# Reading a nanobody interface on an ArsR family regulator

An arginine on a helix, sharing its face with a histidine and a phenylalanine, marked this site on an ArsR family transcriptional regulator from Acetobacteraceae.

Target: MSFADLLAEDRRLVILRALAEDHDFSLNDGTLKRVLAHFGHGVSRSMVRGDLQWLADQRLLRLERIGGGGGELWVATLTEDGADVARGRPHPGVARPAPG

Starting nanobody: DVQLVESGGGLVQPGGSLRLSCAYSGSGVSSLDFDWYRQAPGKERELVAGIIYLPRRGADSTNYADSVKGRFTISRDSAKNTVYLQMNSLKPEDTAVYYCNAQPTSAYSDADYWGQGTQVTVSS

Computed backbone of the complex, before any changes:
């Protein structure tokens, strides 16, 4: 497992936990980019979208793409499975929360 | 629209302290997260500190750039619609224009609000 893979696993956990904190369990890619930076992951919007697509493929969140051209907004909504993983259920490709 | 007004900047000697304020007002201010950025001449704008609200915990979470950890503190007084940056043990390299930035937490808003900035100068 590469260092890049470990970083991606941690970003995915941060994304799921951020969604779980929201009242509507929904955040857009711009907000998620800022939250990731807040927790030490300064990554491009493209990288955030890559993580979101991966998480959607795992059915841990649902994606809605709004707008067109260069002004597209990606809205992620947490699924029940995504919420369980955010709380600590193991999932390949998502980091586990620290013990305690 | 949201308006942000920074204040509290000025000239201070090394080792001194300043408290910056960011007063926010307007429509849609009920759910905002905030960052402080700074920009020195000829340099890129950089994140200094951030504060986000965690609604399920009912508490703010804060983070800091490594260069200011232990010296700067971000805080929020929602009753006064104001975010603060307490800056202690100031150094010449802290000299910059400091900007308040706010973003709504709504999933369907891509809004991004900036104040006009306040100058901080640390010089003997």
């Amino acid at each position: 497992m590469s260092f890049a893979d470990l970083l991606a696993e941690d970003r995915r956990l941060v994304i799921l936990r951020a969604l779980a904190e929201d009242h509507d369990f929904s955040l857009n890619d711009g907000t998620l980019k800022r939250v990731l930076a807040h927790f030490g992951h300064g990554v491009s919007r493209s990288m955030v979208r890559g993580d979101l697509q991966w998480l959607a493929d795992q059915r841990l969140l649902r994606l809605e793409r709004i707008g067109g051209g260069g002004g597209e907004l990606w809205v992620a909504t947490l699924t029940e499975d995504g919420a369980d993983v955010a709380r600590g259920r193991p999932h390949p490709g998502v980091a586990r929360p620290a013990p305690g | 629209d949201v308006q942000l007004v920074e204040s509290g900047g000025g000239l201070v000697q090394p080792g001194g302290s300043l408290r910056l304020s960011c007063a926010y007002s307007g429509s849609g201010v009920s759910s905002l997260d905030f960052d402080w950025y700074r920009q020195a001449p000829g340099k890129e704008r950089e994140l200094v500190a951030g504060i986000i609200y965690l609604p399920r915990r009912g508490a703010d979470s804060t983070n800091y750039a490594d260069s200011v950890k232990g010296r700067f503190t971000i805080s929020r007084d929602s009753a006064k619609n104001t975010v603060y940056l307490q800056m202690n043990s100031l150094k010449p390299e802290d000299t910059a224009v400091y900007y308040c930035n706010a973003q709504p937490t709504s999933a369907y808003s891509d809004a991004d609000y900036w104040g006009q900035g306040t100058q901080v100068t640390v010089s003997s």

Every structure was modelled, and every verdict on binding was a prediction drawn from the modelled interface, never a measurement. Numbering runs sequentially along each chain rather than following an antibody scheme. Residues belong to the nanobody unless assigned to the target.

At the start, CDR2 lay against target E21, H23, H38 and F39. D33 and Q103 met target R34, while CDR3 reached the strands carrying target N28 and E64. Each mutant was compared with the parent sequence, the best design up to then.

## Mutant 1

D33->W/L54->N was predicted to destabilize the complex. Tryptophan traded a salt bridge with target R34 for packing against target T31 and V35, although D35 took up the bridge. Asparagine largely lost leucine's contact with target E21. Either change could have been responsible.

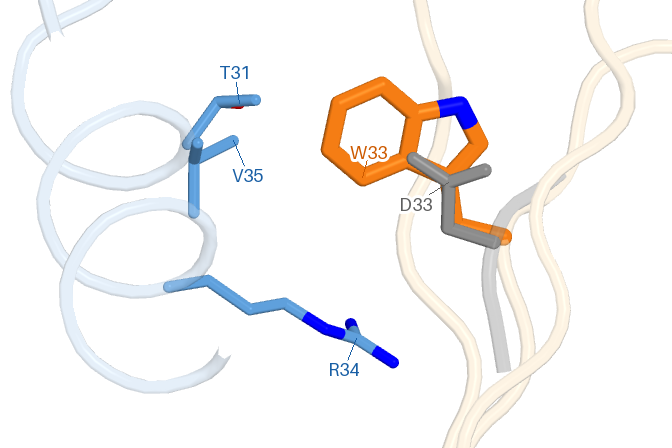
D33->W near target T31, R34 and V35, with the old side chain gray, the new one orange and target residues blue. Each close-up shows one of several predicted models, with close polar atoms joined by dashes; the text counts only contacts that most of the models share.

## Mutant 2

A107->Q was also predicted to destabilize the complex. The longer side chain reached target V75, but its backbone hydrogen bond to target N28 passed to S106, and Y108 lost its bond to target E64. The loop may have shifted to make room.

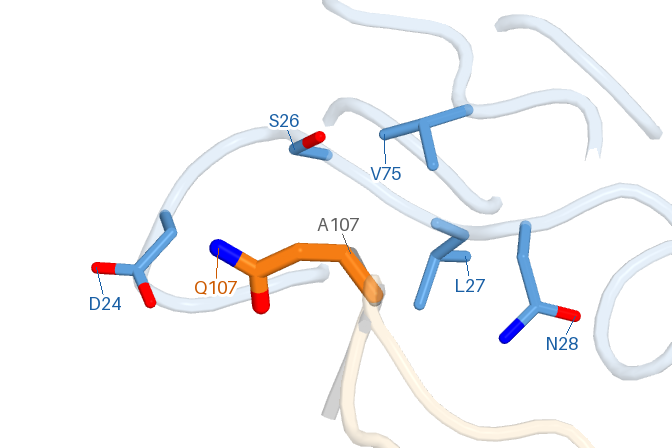
A107->Q near target S26, L27, N28 and V75.

## Mutant 3

L54->F was predicted to stabilize the complex and became the parent sequence. Leucine had rested only on target E21, whereas phenylalanine also reached target F39. This aromatic packing, along with a new salt bridge from D35 to target R34, probably outweighed the contacts lost by I52, P55 and R56.

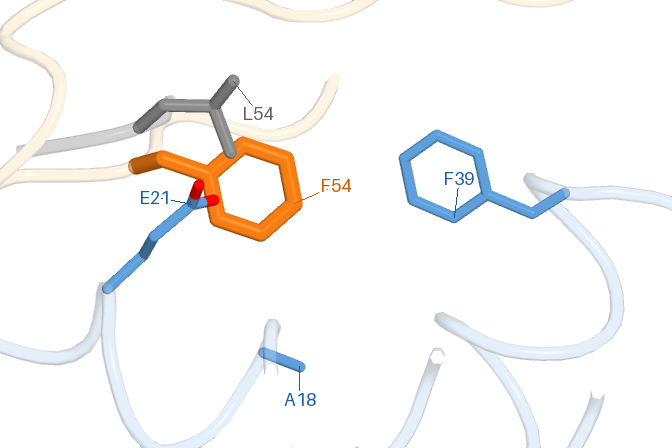
L54->F near target A18, E21 and F39.

## Mutant 4

With P104->S/S106->R came predicted stabilization, and both changes were kept. Before and after, these positions only grazed target T31 and N28, respectively. Y108 gained packing against target E64, while A107 left target L27. Removing proline may have relaxed the loop, but the contacts offered no clear explanation.

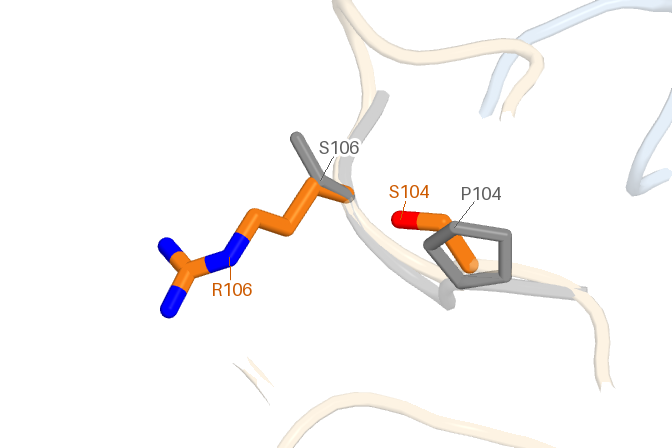
P104->S/S106->R, with no target residue close enough to be drawn.

## Mutant 5

The double reversion F54->L/S104->P was predicted to destabilize the complex greatly. Position 54 lost target F39, and R56 lost its backbone-to-backbone bond with target E21. Position 104 remained at the fringe of target T31. The result agreed with a role for the ring, without separating it from the proline.

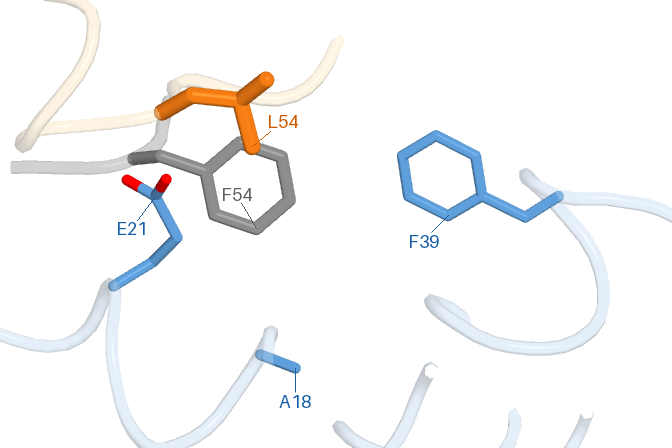
F54->L near target A18, E21 and F39.

## Mutant 6

For R57->D, the prediction was a destabilized complex. Arginine had only brushed target E21. Aspartate made a backbone hydrogen bond to it but brought two negative charges together, and R56 lost packing against target D22 and H23. Repulsion and a disturbed neighbor plausibly both contributed.

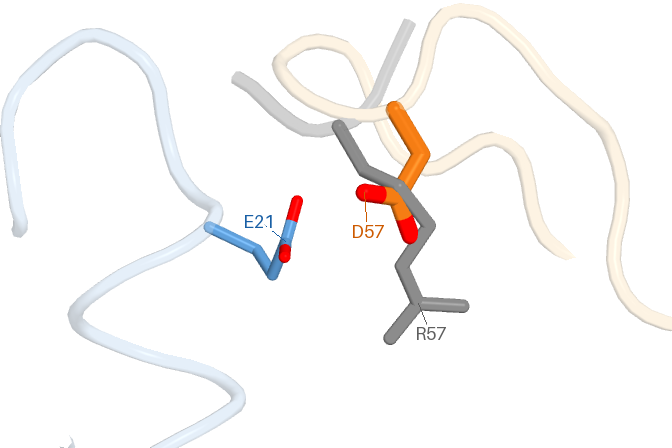
R57->D near target E21.

## Mutant 7

S30->D/S31->N/D33->T was predicted to stabilize the complex, and all three changes were carried forward. Positions 30 and 31 had no lasting target contact in either form, and threonine gave up the salt bridge to target R34. The benefit may have been indirect, since S104 gained a backbone hydrogen bond to target T31 and T105 settled against it.

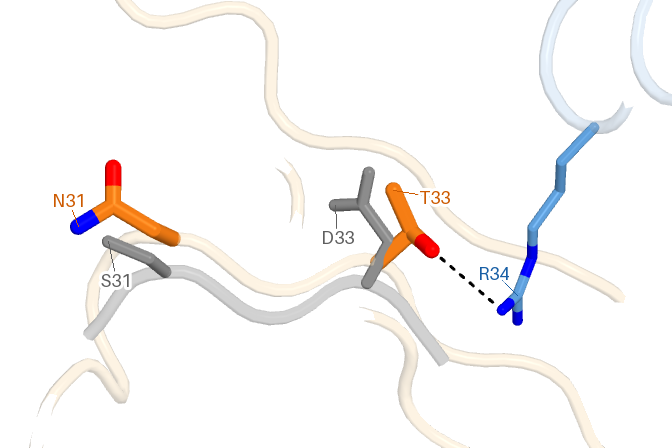
D33->T and S31->N near target R34.

## Mutant 8

N101->Q left predicted stability essentially unchanged, so the parent sequence stayed. Neither amide made steady contact with the target, which probably explains why the extra methylene mattered little.

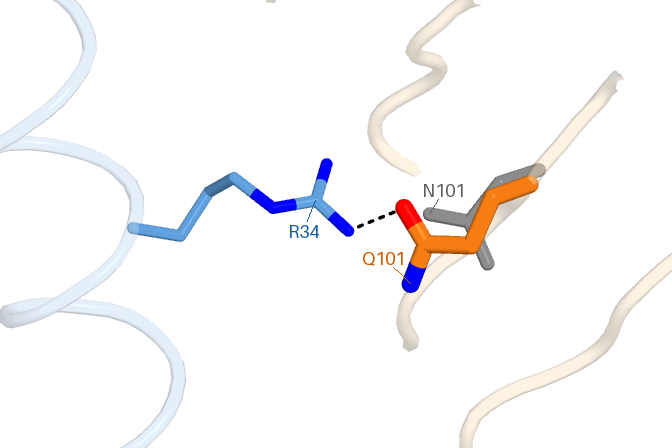
N101->Q near target R34.

## Mutant 9

A large destabilization was predicted for F34->N/I51->N/R56->T. Arginine had lain along target E21, D22, H23 and F25, with several hydrogen bonds to the target backbone. The short threonine retained only target E21. Positions 34 and 51 scarcely met the target, but replacing their hydrophobic side chains may also have unsettled the nanobody's fold.

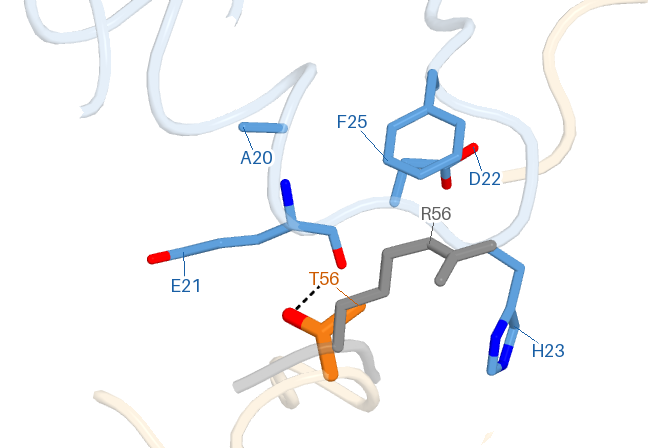
R56->T near target E21, D22, H23 and F25.

## Mutant 10

Y108->E was predicted neither to stabilize nor to destabilize the complex appreciably, and was not kept. Tyrosine had hydrogen-bonded to target E64 and covered target I66 and V75. Glutamate retained only target I66, while D110 gained packing against target L73. The ring appeared dispensable.

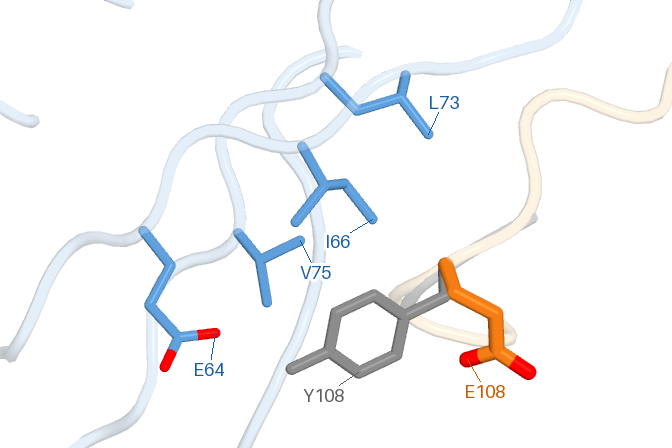
Y108->E near target E64, I66, L73 and V75.

## Mutant 11

S104->F/T105->S/A107->V was predicted to destabilize the complex severely. The backbone hydrogen bonds from position 104 to target T31 and from position 107 to target N28 both vanished, as did packing by position 105. Together, the changes seem to have loosened this stretch of CDR3, which a new salt bridge from D110 to target R45 did not offset.

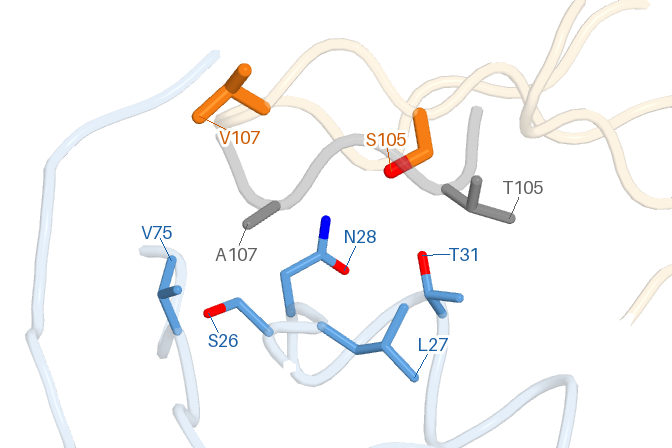
A107->V and T105->S near target S26, N28 and T31.

## Mutant 12

A107->Q, now on a different parent sequence, had no clear predicted effect on stability and was not adopted. Glutamine added packing against target L27 and V75, and this time preserved the backbone bond to target N28. Comparison with mutant 2 suggested that keeping the loop's hydrogen bonds mattered more than adding bulk.

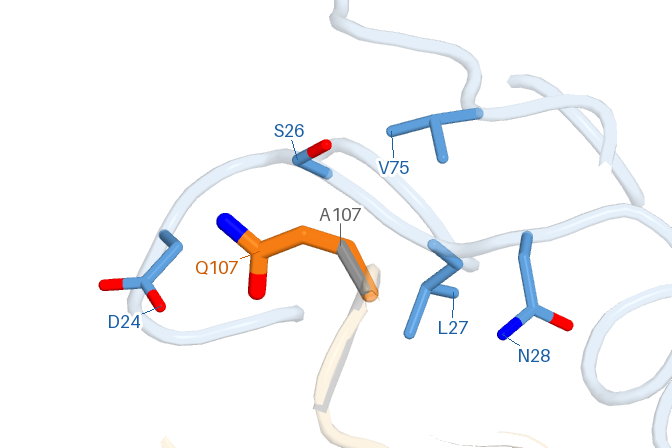
A107->Q near target S26, L27, N28 and V75.

## Mutant 13

The prediction for D35->E/P55->R/N101->A was strong destabilization. Glutamate preserved the salt bridge to target R34, D112 added another, and position 101 stayed out of contact. Arginine lost proline's packing against target H23. Proline may also have held CDR2 in shape, though its contribution was not isolated.

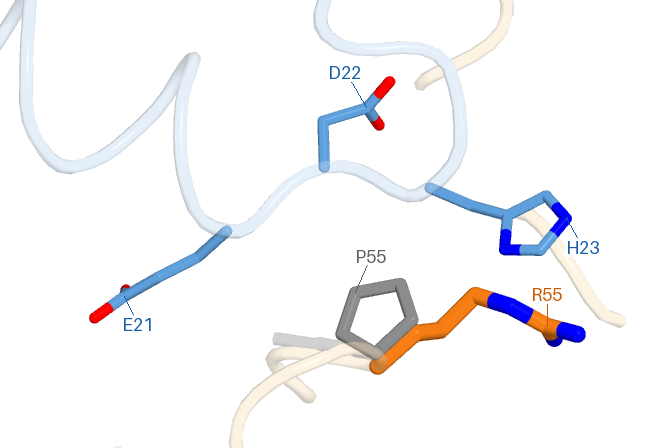
P55->R near target E21, D22 and H23.

## Mutant 14

T33->D/T105->I was predicted to destabilize the complex. Aspartate, like threonine, only skimmed target R34 and did not recover its old salt bridge. Isoleucine still rested on target T31. These nearly unchanged contacts did not account for the result.

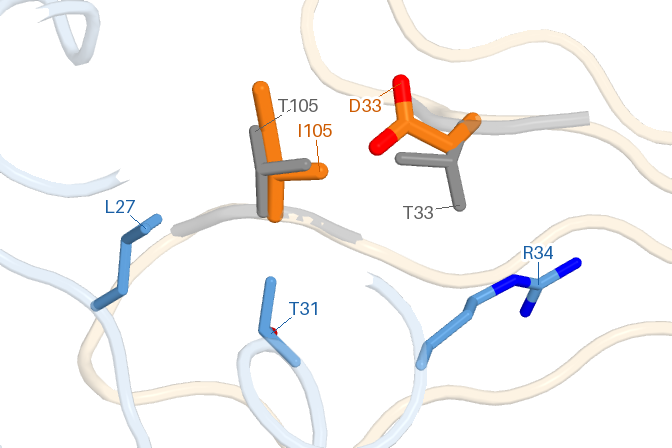
T33->D/T105->I near target L27, T31 and R34.

## Mutant 15

Destabilization was predicted for R57->S/Q103->L. Serine replaced packing against target E21 with hydrogen bonds, and leucine kept glutamine's contact with target R34. As in mutant 6, R56 lost its backbone-to-backbone bond with target E21 and its packing on target D22. Arginine at position 57 may therefore have helped to position its neighbor.

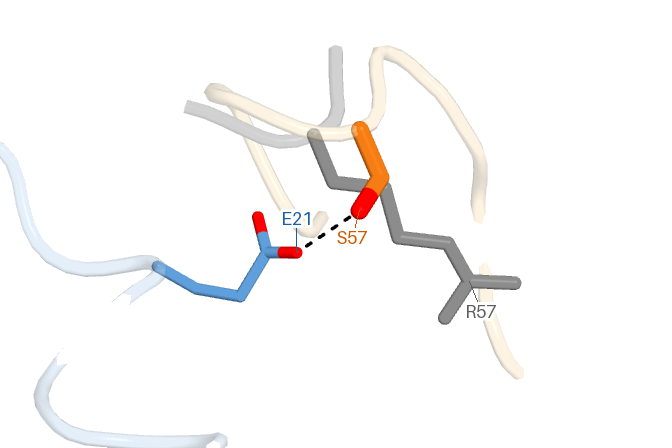
R57->S near target E21.

## Mutant 16

I51->F/T105->I was predicted to destabilize the complex substantially. Position 51, previously at the edge of target H38, gained a backbone bond to target R34, but S61 lost its hydrogen bonds to target H38. Both S104 and position 105 lost their hold on target T31. The added bulk may have shifted the nanobody along the helix.

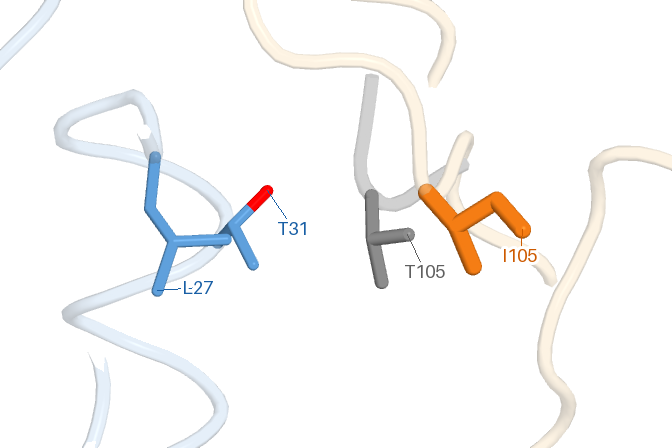
T105->I near target L27 and T31.

## Mutant 17

Y108->R made little difference to predicted stability, and the parent sequence stood. Arginine formed a salt bridge with target E64 and kept target I66, but lost target V75. With tyrosine, glutamate and arginine faring alike, charge here seemed unimportant, perhaps because water screened it.

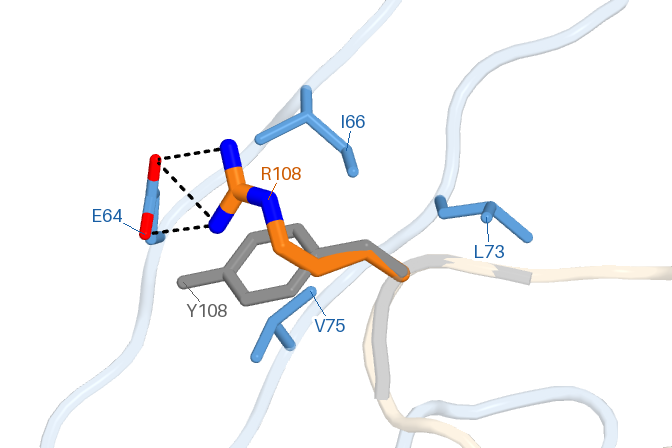
Y108->R near target E64, I66, L73 and V75.

## Mutant 18

T33->S/F54->Y/A102->V was predicted to destabilize the complex sharply. Serine gained a hydrogen bond to target R34, and position 102 remained out of contact. Tyrosine lost phenylalanine's packing against target A18 and F39, while backbone bonds from S61 to target H38 and S104 to target T31 disappeared. The hydroxyl may have suited that nonpolar patch poorly, but it was not tested alone.

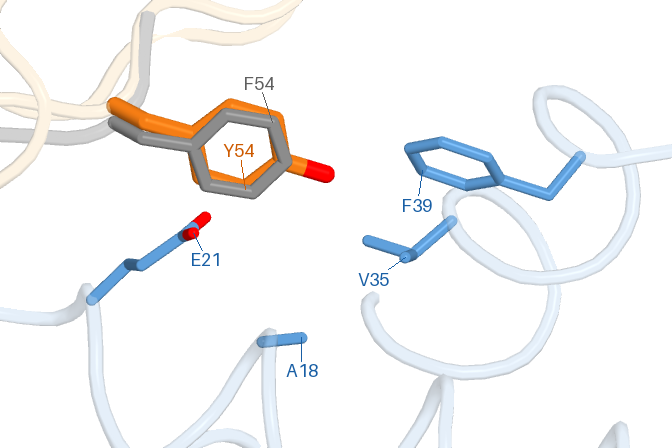
F54->Y near target A18, E21, V35 and F39.

## What the predictions favored

The best design was mutant 7, carrying S30->D/S31->N/D33->T/L54->F/P104->S/S106->R. It was predicted to form a far more stable complex than the starting nanobody, with a confidently modelled interface.

Final nanobody: DVQLVESGGGLVQPGGSLRLSCAYSGSGVDNLTFDWYRQAPGKERELVAGIIYFPRRGADSTNYADSVKGRFTISRDSAKNTVYLQMNSLKPEDTAVYYCNAQSTRAYSDADYWGQGTQVTVSS

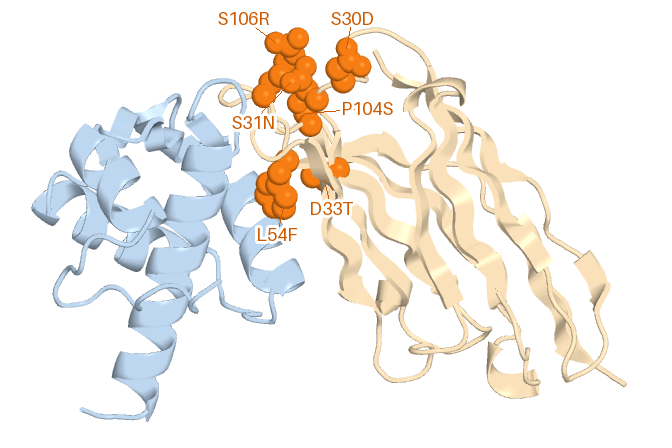
The final complex, with the target pale blue, the nanobody pale orange and side chains that differ from the start shown as orange spheres.

In CDR2, the predictions favored phenylalanine at position 54 against target A18, E21 and F39, the only gain traced to a single change. They also favored designs retaining P55 against target H23, the long R56 along the target loop, and R57 beside it.

Along the helix, the favored design paired acidic D35 with target R34, and polar S61 and N63 with target H38. In CDR3, small S104 and T105 met target T31, while the backbones of A107 and S109 bonded to target N28. Position 108 accepted either charge.

The predictions argued against an acid at position 57 near target E21 and, less directly, against polar side chains at position 54, a shortened position 56, or extra bulk at positions 51, 104 and 105. Additional salt bridges were no guarantee of better predicted binding; close packing and intact backbone hydrogen bonds appeared to be the better guide.